User: My target is a protein adenylyltransferase from Euryarchaeota: MVDPKKNEEIGTYLHKLHEMLPDLKKRYPVSYMGIFGSVVRGEQTSSSDLDILVEFNGTITLLGYARLEEELSQAFGVRVDLVSKNALKPRIGRHILAEVVEA
My starting binder is a nanobody: EVQLVESGGGVVQPGGSLRLSCAASGFLSQFSKLYWYRQAAGIERELIASIDKYDAELYVDSVKGRFTISRDNSENTMYLQMNSLRAEDTGLYYCTARRKGRIIPPPGGGDYWGQGTLVTVSS

Backbone model:
């Protein structure tokens, strides 16, 4: 059973990510961001990361990718695990895409 | 406290291969992301590869296609397979890891670092 407070938490994260997206798209070649993982399933604990799926429509350096991840972590006040859709293997990618919620 | 220990460095000729290991004293599953950095003399450390808990691999362009990051959770060890080595790949190679959690990490790399293993590519 999903805790109602945990449902409000994902809504807060989605809203904040949605508000950040226009600025992020100006500074990074981001075409898509969504939230998935334990937060979407209402299973998060104090030790859980915030899993964010990203798709790029251009080239990003690994340093740029790492900076984006840190920027998101600072903005959300939690450790963000930024996962590149382009880098996922097909089987794992299908599972993630089945639960991801677009910001 | 988790410790990371790199090994497998050495001297190779250009075009050669090396496999680096990064052994953790605890479970790799506690980390959200694992990284390899390298540092040539007189240059800041450079992030070259990462692997996350979903096995998504990312590389800088200068090593893409030549280096492969991987991990084995049963052995608590991360690897970097380096093929087609070039003189510019010479340097100290560090592994680092980022712990899961909601506490904001410091900027740059992970929370835990190894001591480095030296790779020398000489003609």
């Amino acid at each position: 059973m999903v805790d109602p407070k945990k449902n409000e938490e994902i809504g807060t994260y989605l809203h904040k990510l949605h508000e950040m997206l226009p600025d992020l798209k100006k500074r990074y070649p981001v075409s898509y961001m969504g939230i998935f993982g334990s937060v979407v399933r209402g299973e998060q604990t104090s030790s859980s990361d915030l899993d964010i799926l990203v798709e790029f429509n251009g080239t990003i350096t690994l340093l740029g990718y790492a900076r984006l991840e840190e920027e998101l972590s600072q903005a959300f006040g939690v450790r963000v695990d930024l996962v590149s859709k382009n880098a996922l293997k097909p089987r794992i990618g299908r599972h993630i895409l089945a639960e991801v919620v677009e910001a | 406290e988790v410790q990371l220990v790199e090994s497998g460095g050495g001297v190779v000729q250009p075009g050669g291969s090396l496999r680096l290991s990064c052994a953790a004293s605890g479970f790799l599953s506690q980390f959200s992301k694992l990284y390899w950095y390298r540092q040539a003399a007189g240059i800041e450390r450079e992030l070259i590869a990462s692997i996350d808990k979903y096995d998504a691999e990312l590389y800088v362009d200068s090593v893409k296609g030549r280096f492969t990051i991987s991990r084995d959770n049963s052995e608590n060890t991360m690897y970097l397979q380096m093929n087609s080595l070039r003189a510019e790949d010479t340097g100290l190679y560090y592994c680092t890891a980022r712990r899961k959690g909601r506490i904001i990490p410091p900027p740059g790399g992970g929370d835990y670092w190894g001591q480095g293993t030296l790779v020398t590519v000489s003609s």
What does the site look like?

Advisor: The structures and binding effects here are all a model's predictions, presumably reasonable but not measured. Numbering is sequential along each chain, with no antibody scheme.

The target offers acidic Asp49, Asp51, Glu69 and Asp81 to the binder's Lys33 and Lys53. A hydrophobic patch of target Phe36, Val83, Ile92 and Ile96 receives Tyr54 from CDR2, while target Leu62 and Tyr65 meet binder Leu58. CDR3 lies around the target's Arg79 and the helix preceding it.

User: Classify the effect of R102G/I104H on binding as increased, decreased, or unchanged.

Advisor: Increased, as predicted, so this becomes the current lead. In CDR3, Arg102 gives up a salt bridge to target Glu9 and a hydrogen bond to Tyr13, and His104 only grazes the target where isoleucine lay against Gln74 and Gly77. Binder Leu58 gains target Ala87, but these changes, mostly losses, don't explain the improvement.

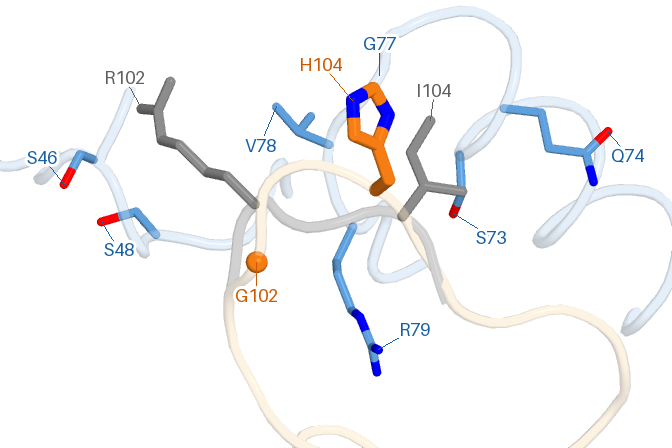
R102G/I104H near target Ser46, Gly77 and Arg79, with old side chains gray, new ones orange and target residues blue. In every panel, a dashed line is a polar contact in that particular model; the text follows the consensus of the predictions, so the two can differ.

User: Would the I103V/P105E variant outcompete the current lead for the target?

Advisor: Plausibly not; their predictions look evenly matched, so the lead stays. Binder Val103 sits closer to target Gly77 and Val78, and Glu105 trades proline's contact with target Ser73 for a salt bridge to Arg79. That bridge may only repay the cost of shedding water.

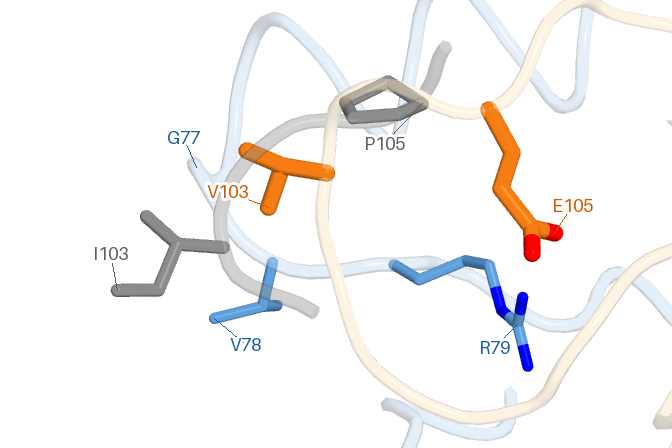
I103V/P105E beside target Gly77, Val78 and Arg79, with the old binder laid onto the new pose.

User: Does G102W/I103Y/P106W leave affinity intact?

Advisor: No, predicted affinity drops. In CDR3, Trp102 rests on target Val78 and Tyr103 hydrogen-bonds to target Glu70, but Trp106 loses proline's contact with target Arg79. Binder Leu58 also leaves target Ala87. The loop may struggle to accommodate so much bulk.

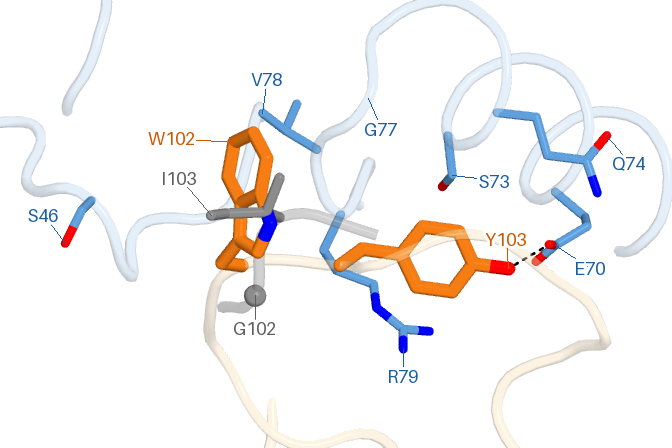
G102W and I103Y near target Glu70, Gln74 and Val78.

User: Does the binder bind better with Y54Q/R98K/D111R?

Advisor: No, it is predicted to bind far worse, and no reliable pose emerges. In the lead, Tyr54 covers the hydrophobic patch, Arg98 pairs with target Glu69, and Asp111 pairs with target Arg79. Losing the ring or reversing a charge could each hurt, but this step cannot separate them.

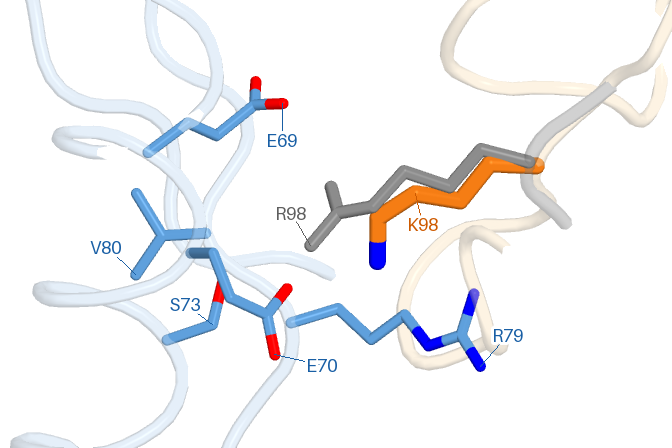
R98K laid onto the earlier pose, near target Glu69, Ser73 and Arg79.

User: What's the binding outcome of Y54A/G102R?

Advisor: A large predicted reduction, with the binder's placement uncertain. Arg102 merely restores a starting residue, so I suspect Ala54 more: a methyl group can neither cover the hydrophobic patch nor replace tyrosine's hydrogen bond to target Asp51.

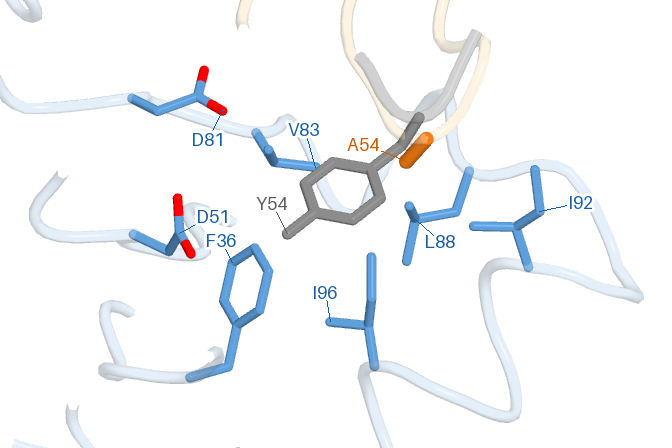
Y54A among target Phe36, Asp51, Val83, Ile92 and Ile96.

User: How would you classify the effect of K53R/A56E on binding?

Advisor: Increased, in the model, and both CDR2 substitutions carry forward. Arg53 keeps lysine's bridges to target Asp51 and Asp81, and Glu56 still touches target Ala87. Arginine's broad guanidinium group may span two carboxylates better, though neither substitution is tested alone. Among other shifts, framework Leu47 gains target Leu63 and binder Tyr54 loses target Phe36.

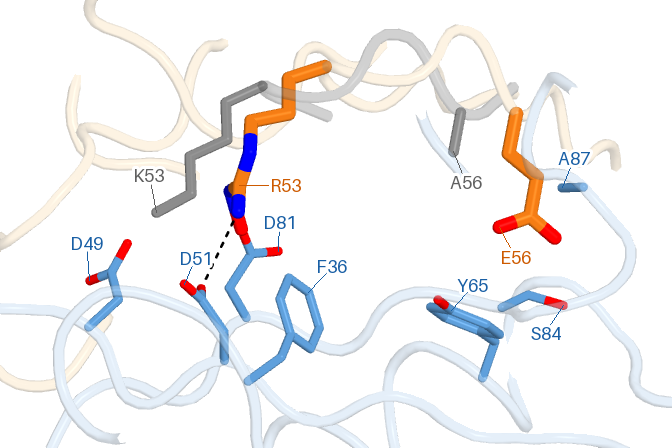
K53R/A56E with target Asp51, Asp81 and Ala87.

User: Would I103D/P107R outcompete the current lead?

Advisor: Plausibly not; they are modelled as about equal, and the lead stands. Binder Asp103 loses a backbone hydrogen bond to target Arg79, and position 107 makes no lasting contact as either residue. These CDR3 positions seem to contribute little in this pose.

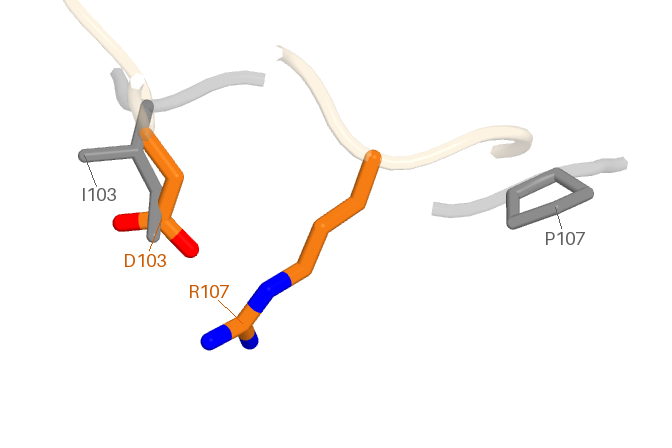
I103D/P107R, with no target residue near enough to draw.

User: Is affinity intact after E56H/R98W/R99W?

Advisor: Predicted affinity actually increases, making this the current lead. Binder His56 keeps target Ala87 and adds Tyr65. Trp98 gives up arginine's bridge to target Glu69 but lies against Arg79 without the charge repulsion. Trp99 exchanges a backbone hydrogen bond to target Arg79 for packing against helical Ala66 and Glu70. Together, the rings plausibly outweigh the lost polar contacts.

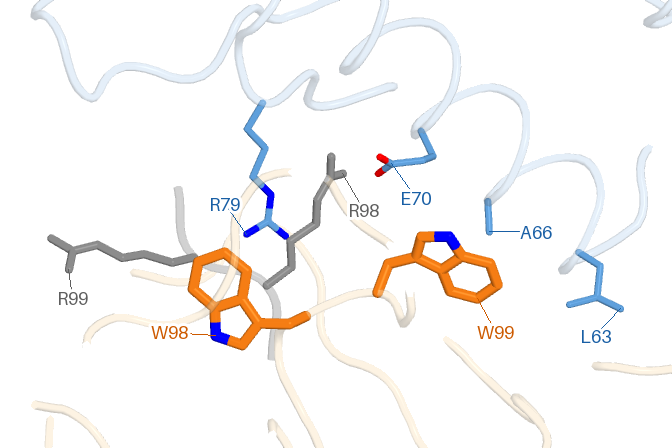
R98W and R99W near target Ala66, Glu70 and Arg79, with the old binder laid onto the new pose.

User: Is binding better with S50R/I103L?

Advisor: No, it is expected to be about the same, so neither is kept. Arg50 in CDR2 leans on target Leu62, which serine only brushes. Binder Leu103 retains the backbone hydrogen bond to target Glu70 and contact with Gln74, but loses Ser73 and Gly77. Binder His56 also leaves target Tyr65, so gains and losses may cancel.

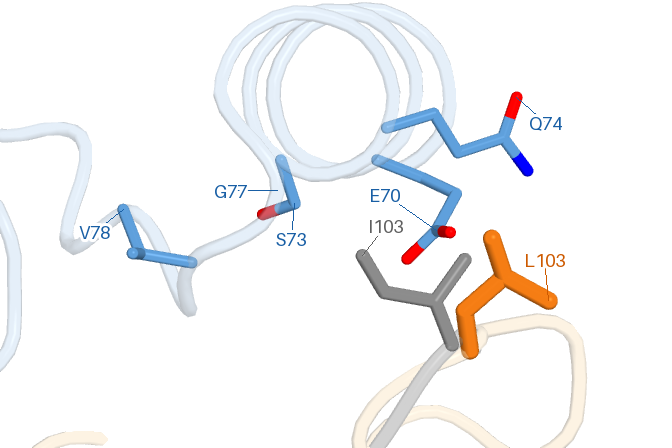
I103L beside target Glu70, Ser73, Gln74 and Gly77.

User: What's the outcome of S32Y/A97G/I103V?

Advisor: No meaningful shift in predicted binding, and no new lead. Tyr32 in CDR1 hydrogen-bonds to target Asp49 and touches Asp81, where serine makes little contact. That may be offset in CDR3, where Gly97 and Val103 hold no steady contact and Trp99 leaves target Ala66 and Glu70.

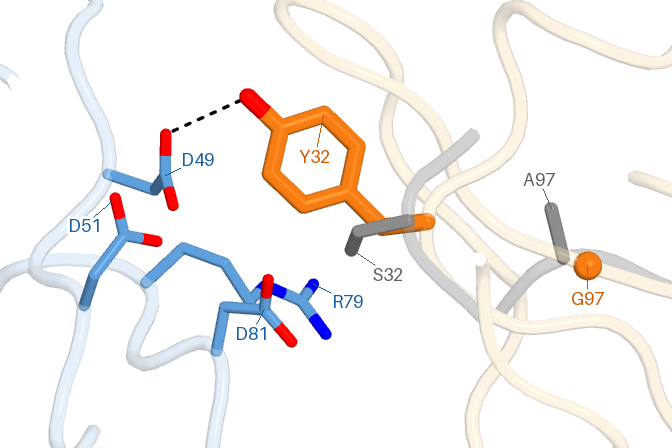
S32Y and A97G near target Asp49, Arg79 and Asp81.

User: Classify the effect of R53K/Y59W on binding.

Advisor: Sharply decreased, by prediction. Binder Lys53 bridges only target Asp51, losing Asp81, which now has the binder's like-charged Asp52 nearby. Binder position 59 skims target Leu62 either way. The lost bridge is a plausible cause, but lysine reaches both aspartates in earlier leads, so the surrounding residues or Trp59 may matter too.

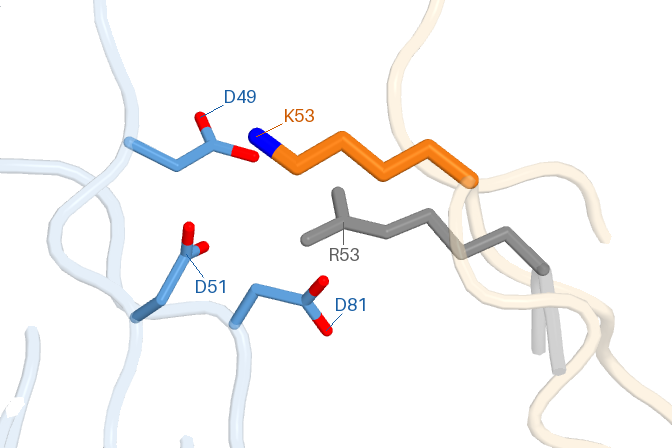
R53K facing target Asp49, Asp51 and Asp81.

User: Would K33V/Y54V/H56M outcompete the current lead?

Advisor: No, it is predicted to lose badly, with no dependable pose. The binder gives up Lys33, which grips target Glu69 and the Leu82 backbone, along with the rings of Tyr54 and His56. Valine offers neither lysine's charge nor tyrosine's reach, but any of the three could contribute.

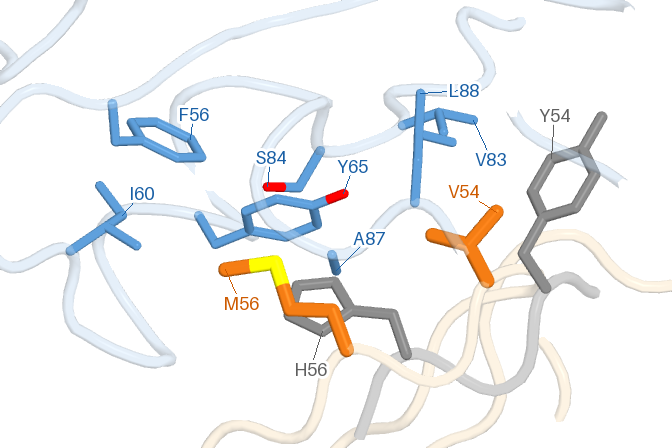
Y54V and H56M near target Tyr65, Val83, Ala87 and Leu88.

User: Does R53Q/G101T leave affinity intact?

Advisor: No, computed affinity drops steeply, and the model cannot place the binder confidently. Neutral Gln53 cannot replace the salt bridges to target Asp51 and Asp81. Binder Gly101 hardly contacts the target, though threonine might restrict the shape of CDR3.

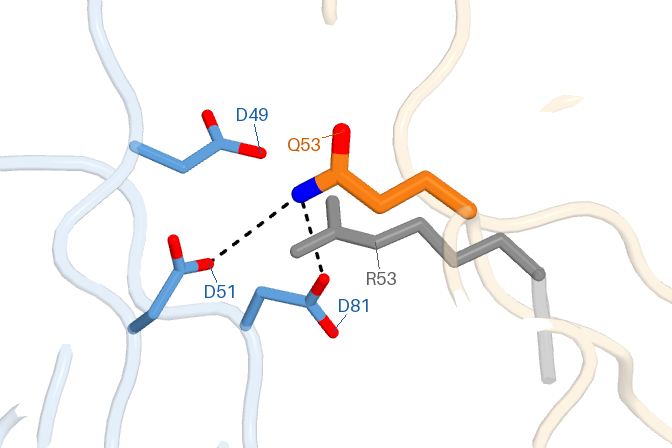
R53Q beside target Asp49, Asp51 and Asp81.

User: Does the binder do better with G101I/I103D?

Advisor: No, predicted binding is far worse, without a trustworthy pose. Binder Asp103 is tolerated in step 7, but Ile103 now lies along target Ser73, Gln74 and Gly77, and a carboxylate there could be repelled by target Glu70. Replacing the binder's flexible Gly101 with a branched residue could also strain the loop.

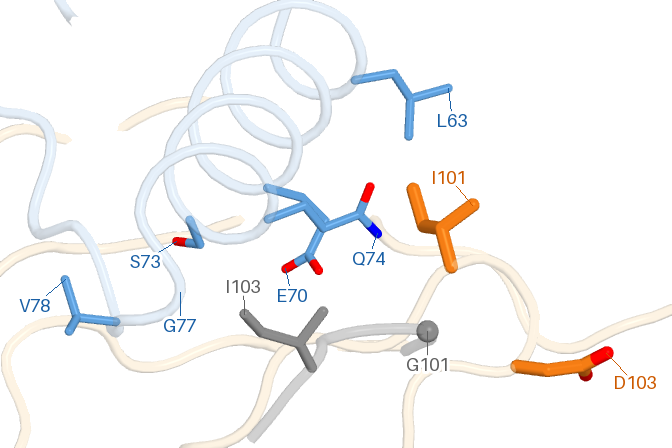
G101I/I103D laid onto the earlier pose, near target Glu70, Ser73 and Gln74.

User: What happens to binding with H56A/W98R?

Advisor: A large reduction is predicted, although both are starting residues. Binder Ala56 loses target Tyr65, while Arg98 regains target Glu69 but again brings positive charge beside Arg79. The pose shifts, separating binder Asp55 from target Lys89 and binder Trp99 from target Ala66. This suggests the rings from step 8 work together.

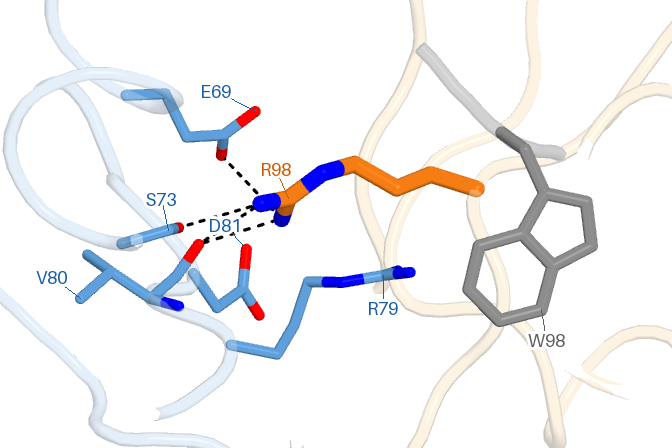
W98R among target Glu69, Ser73, Arg79 and Val80.

User: Is binding increased, decreased, or unchanged by R53A/D55G?

Advisor: Greatly decreased in the model, and the binder moves. Arg53's bridges to target Asp51 and Asp81 disappear, as does Asp55's bridge to target Lys89. Neither small replacement keeps a contact, so CDR2 probably loses much of its electrostatic hold.

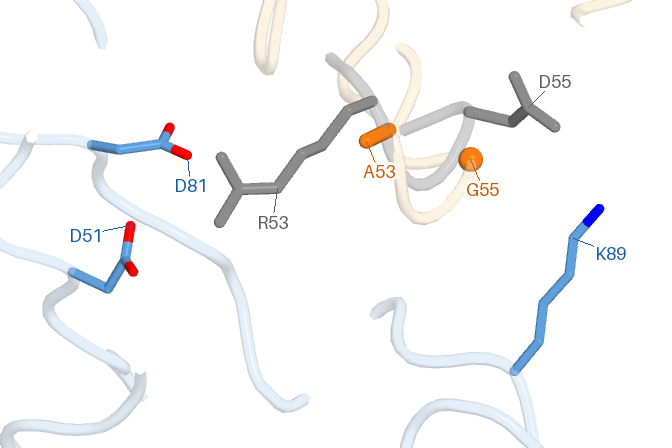
R53A/D55G with target Asp51, Asp81 and Lys89.

User: Would L58A/W98E outcompete the current lead?

Advisor: No, it is expected to lose by a wide margin, and its pose is unresolved. Ala58 shortens the CDR2 side chain that covers target Leu62 and Tyr65, and Glu98 removes the ring against target Arg79. Glutamate could in principle pair with that arginine, but nothing suggests it compensates.

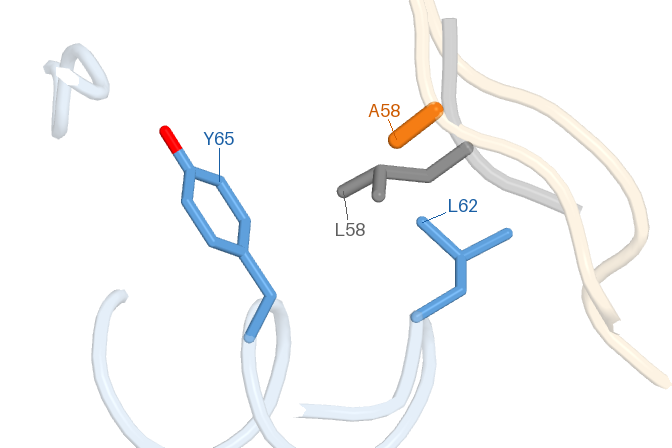
L58A beside target Leu62 and Tyr65.

User: Does affinity stay intact with R53H/I103H?

Advisor: No, modelled affinity falls a long way. Binder His53, shorter than arginine and mostly neutral, forms neither salt bridge. In the altered pose, binder His103 leaves the target's helix and Trp99 loses target Ala66 and Glu70, so both loops may share the cost.

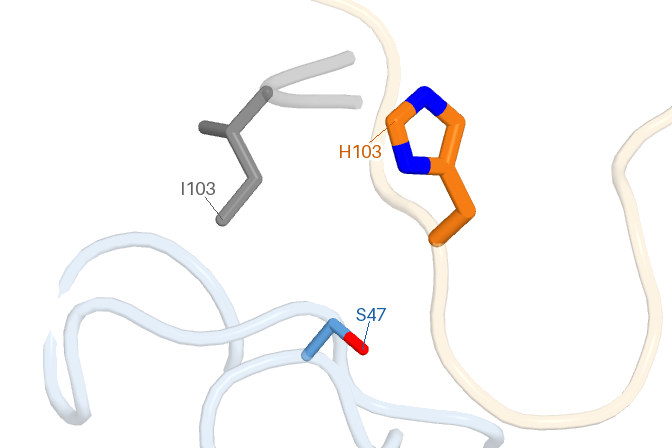
I103H near target Ser47, with the old binder laid onto the new pose.

User: Does the binder bind better with R53K/H56A/H104V?

Advisor: No, far worse by prediction, with no convincing placement. Binder His104 has only glancing contacts, so the likelier causes are in CDR2: lysine may hold target Asp51 and Asp81 less well, and alanine lacks the ring that meets target Tyr65.

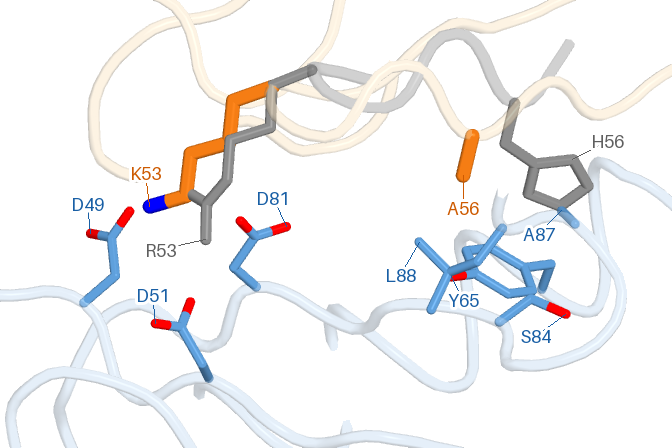
R53K and H56A near target Asp51, Tyr65, Asp81 and Ala87.

User: Which design is best overall?

Advisor: The lead from step 8, predicted to bind far better than the start: EVQLVESGGGVVQPGGSLRLSCAASGFLSQFSKLYWYRQAAGIERELIASIDRYDHELYVDSVKGRFTISRDNSENTMYLQMNSLRAEDTGLYYCTAWWKGGIHPPPGGGDYWGQGTLVTVSS
It carries K53R/A56H/R98W/R99W/R102G/I104H, and its interface is modelled with confidence.

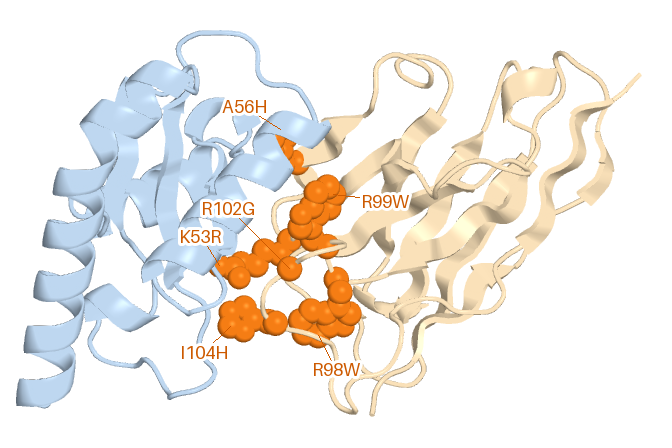
The final complex, with the target pale blue, the binder pale orange and side chains differing from the start as orange spheres.

User: What does this target want from a binder?

Advisor: The predictions favor matched charges next to hydrophobic packing. Binder Arg53 spans target Asp51 and Asp81, binder Lys33 meets target Glu69, and binder Asp55 meets target Lys89. The target's Val83, Leu88, Ile92 and Ile96 suit a large aromatic such as Tyr54, while its Leu62, Leu63 and Tyr65 take the binder's Leu47, Leu58 and His56. In CDR3, they favor tryptophans at 98 and 99 against target Arg79, Ala66 and Glu70, with an aliphatic residue at 103.

They disfavor variants that replace binder Arg53, shrink Tyr54, His56 or Leu58, put a charge in place of Trp98, or add a branched side chain at 101. These substitutions all come in combinations, so each preference is an inference. Extra contacts alone do not ensure stronger predicted binding.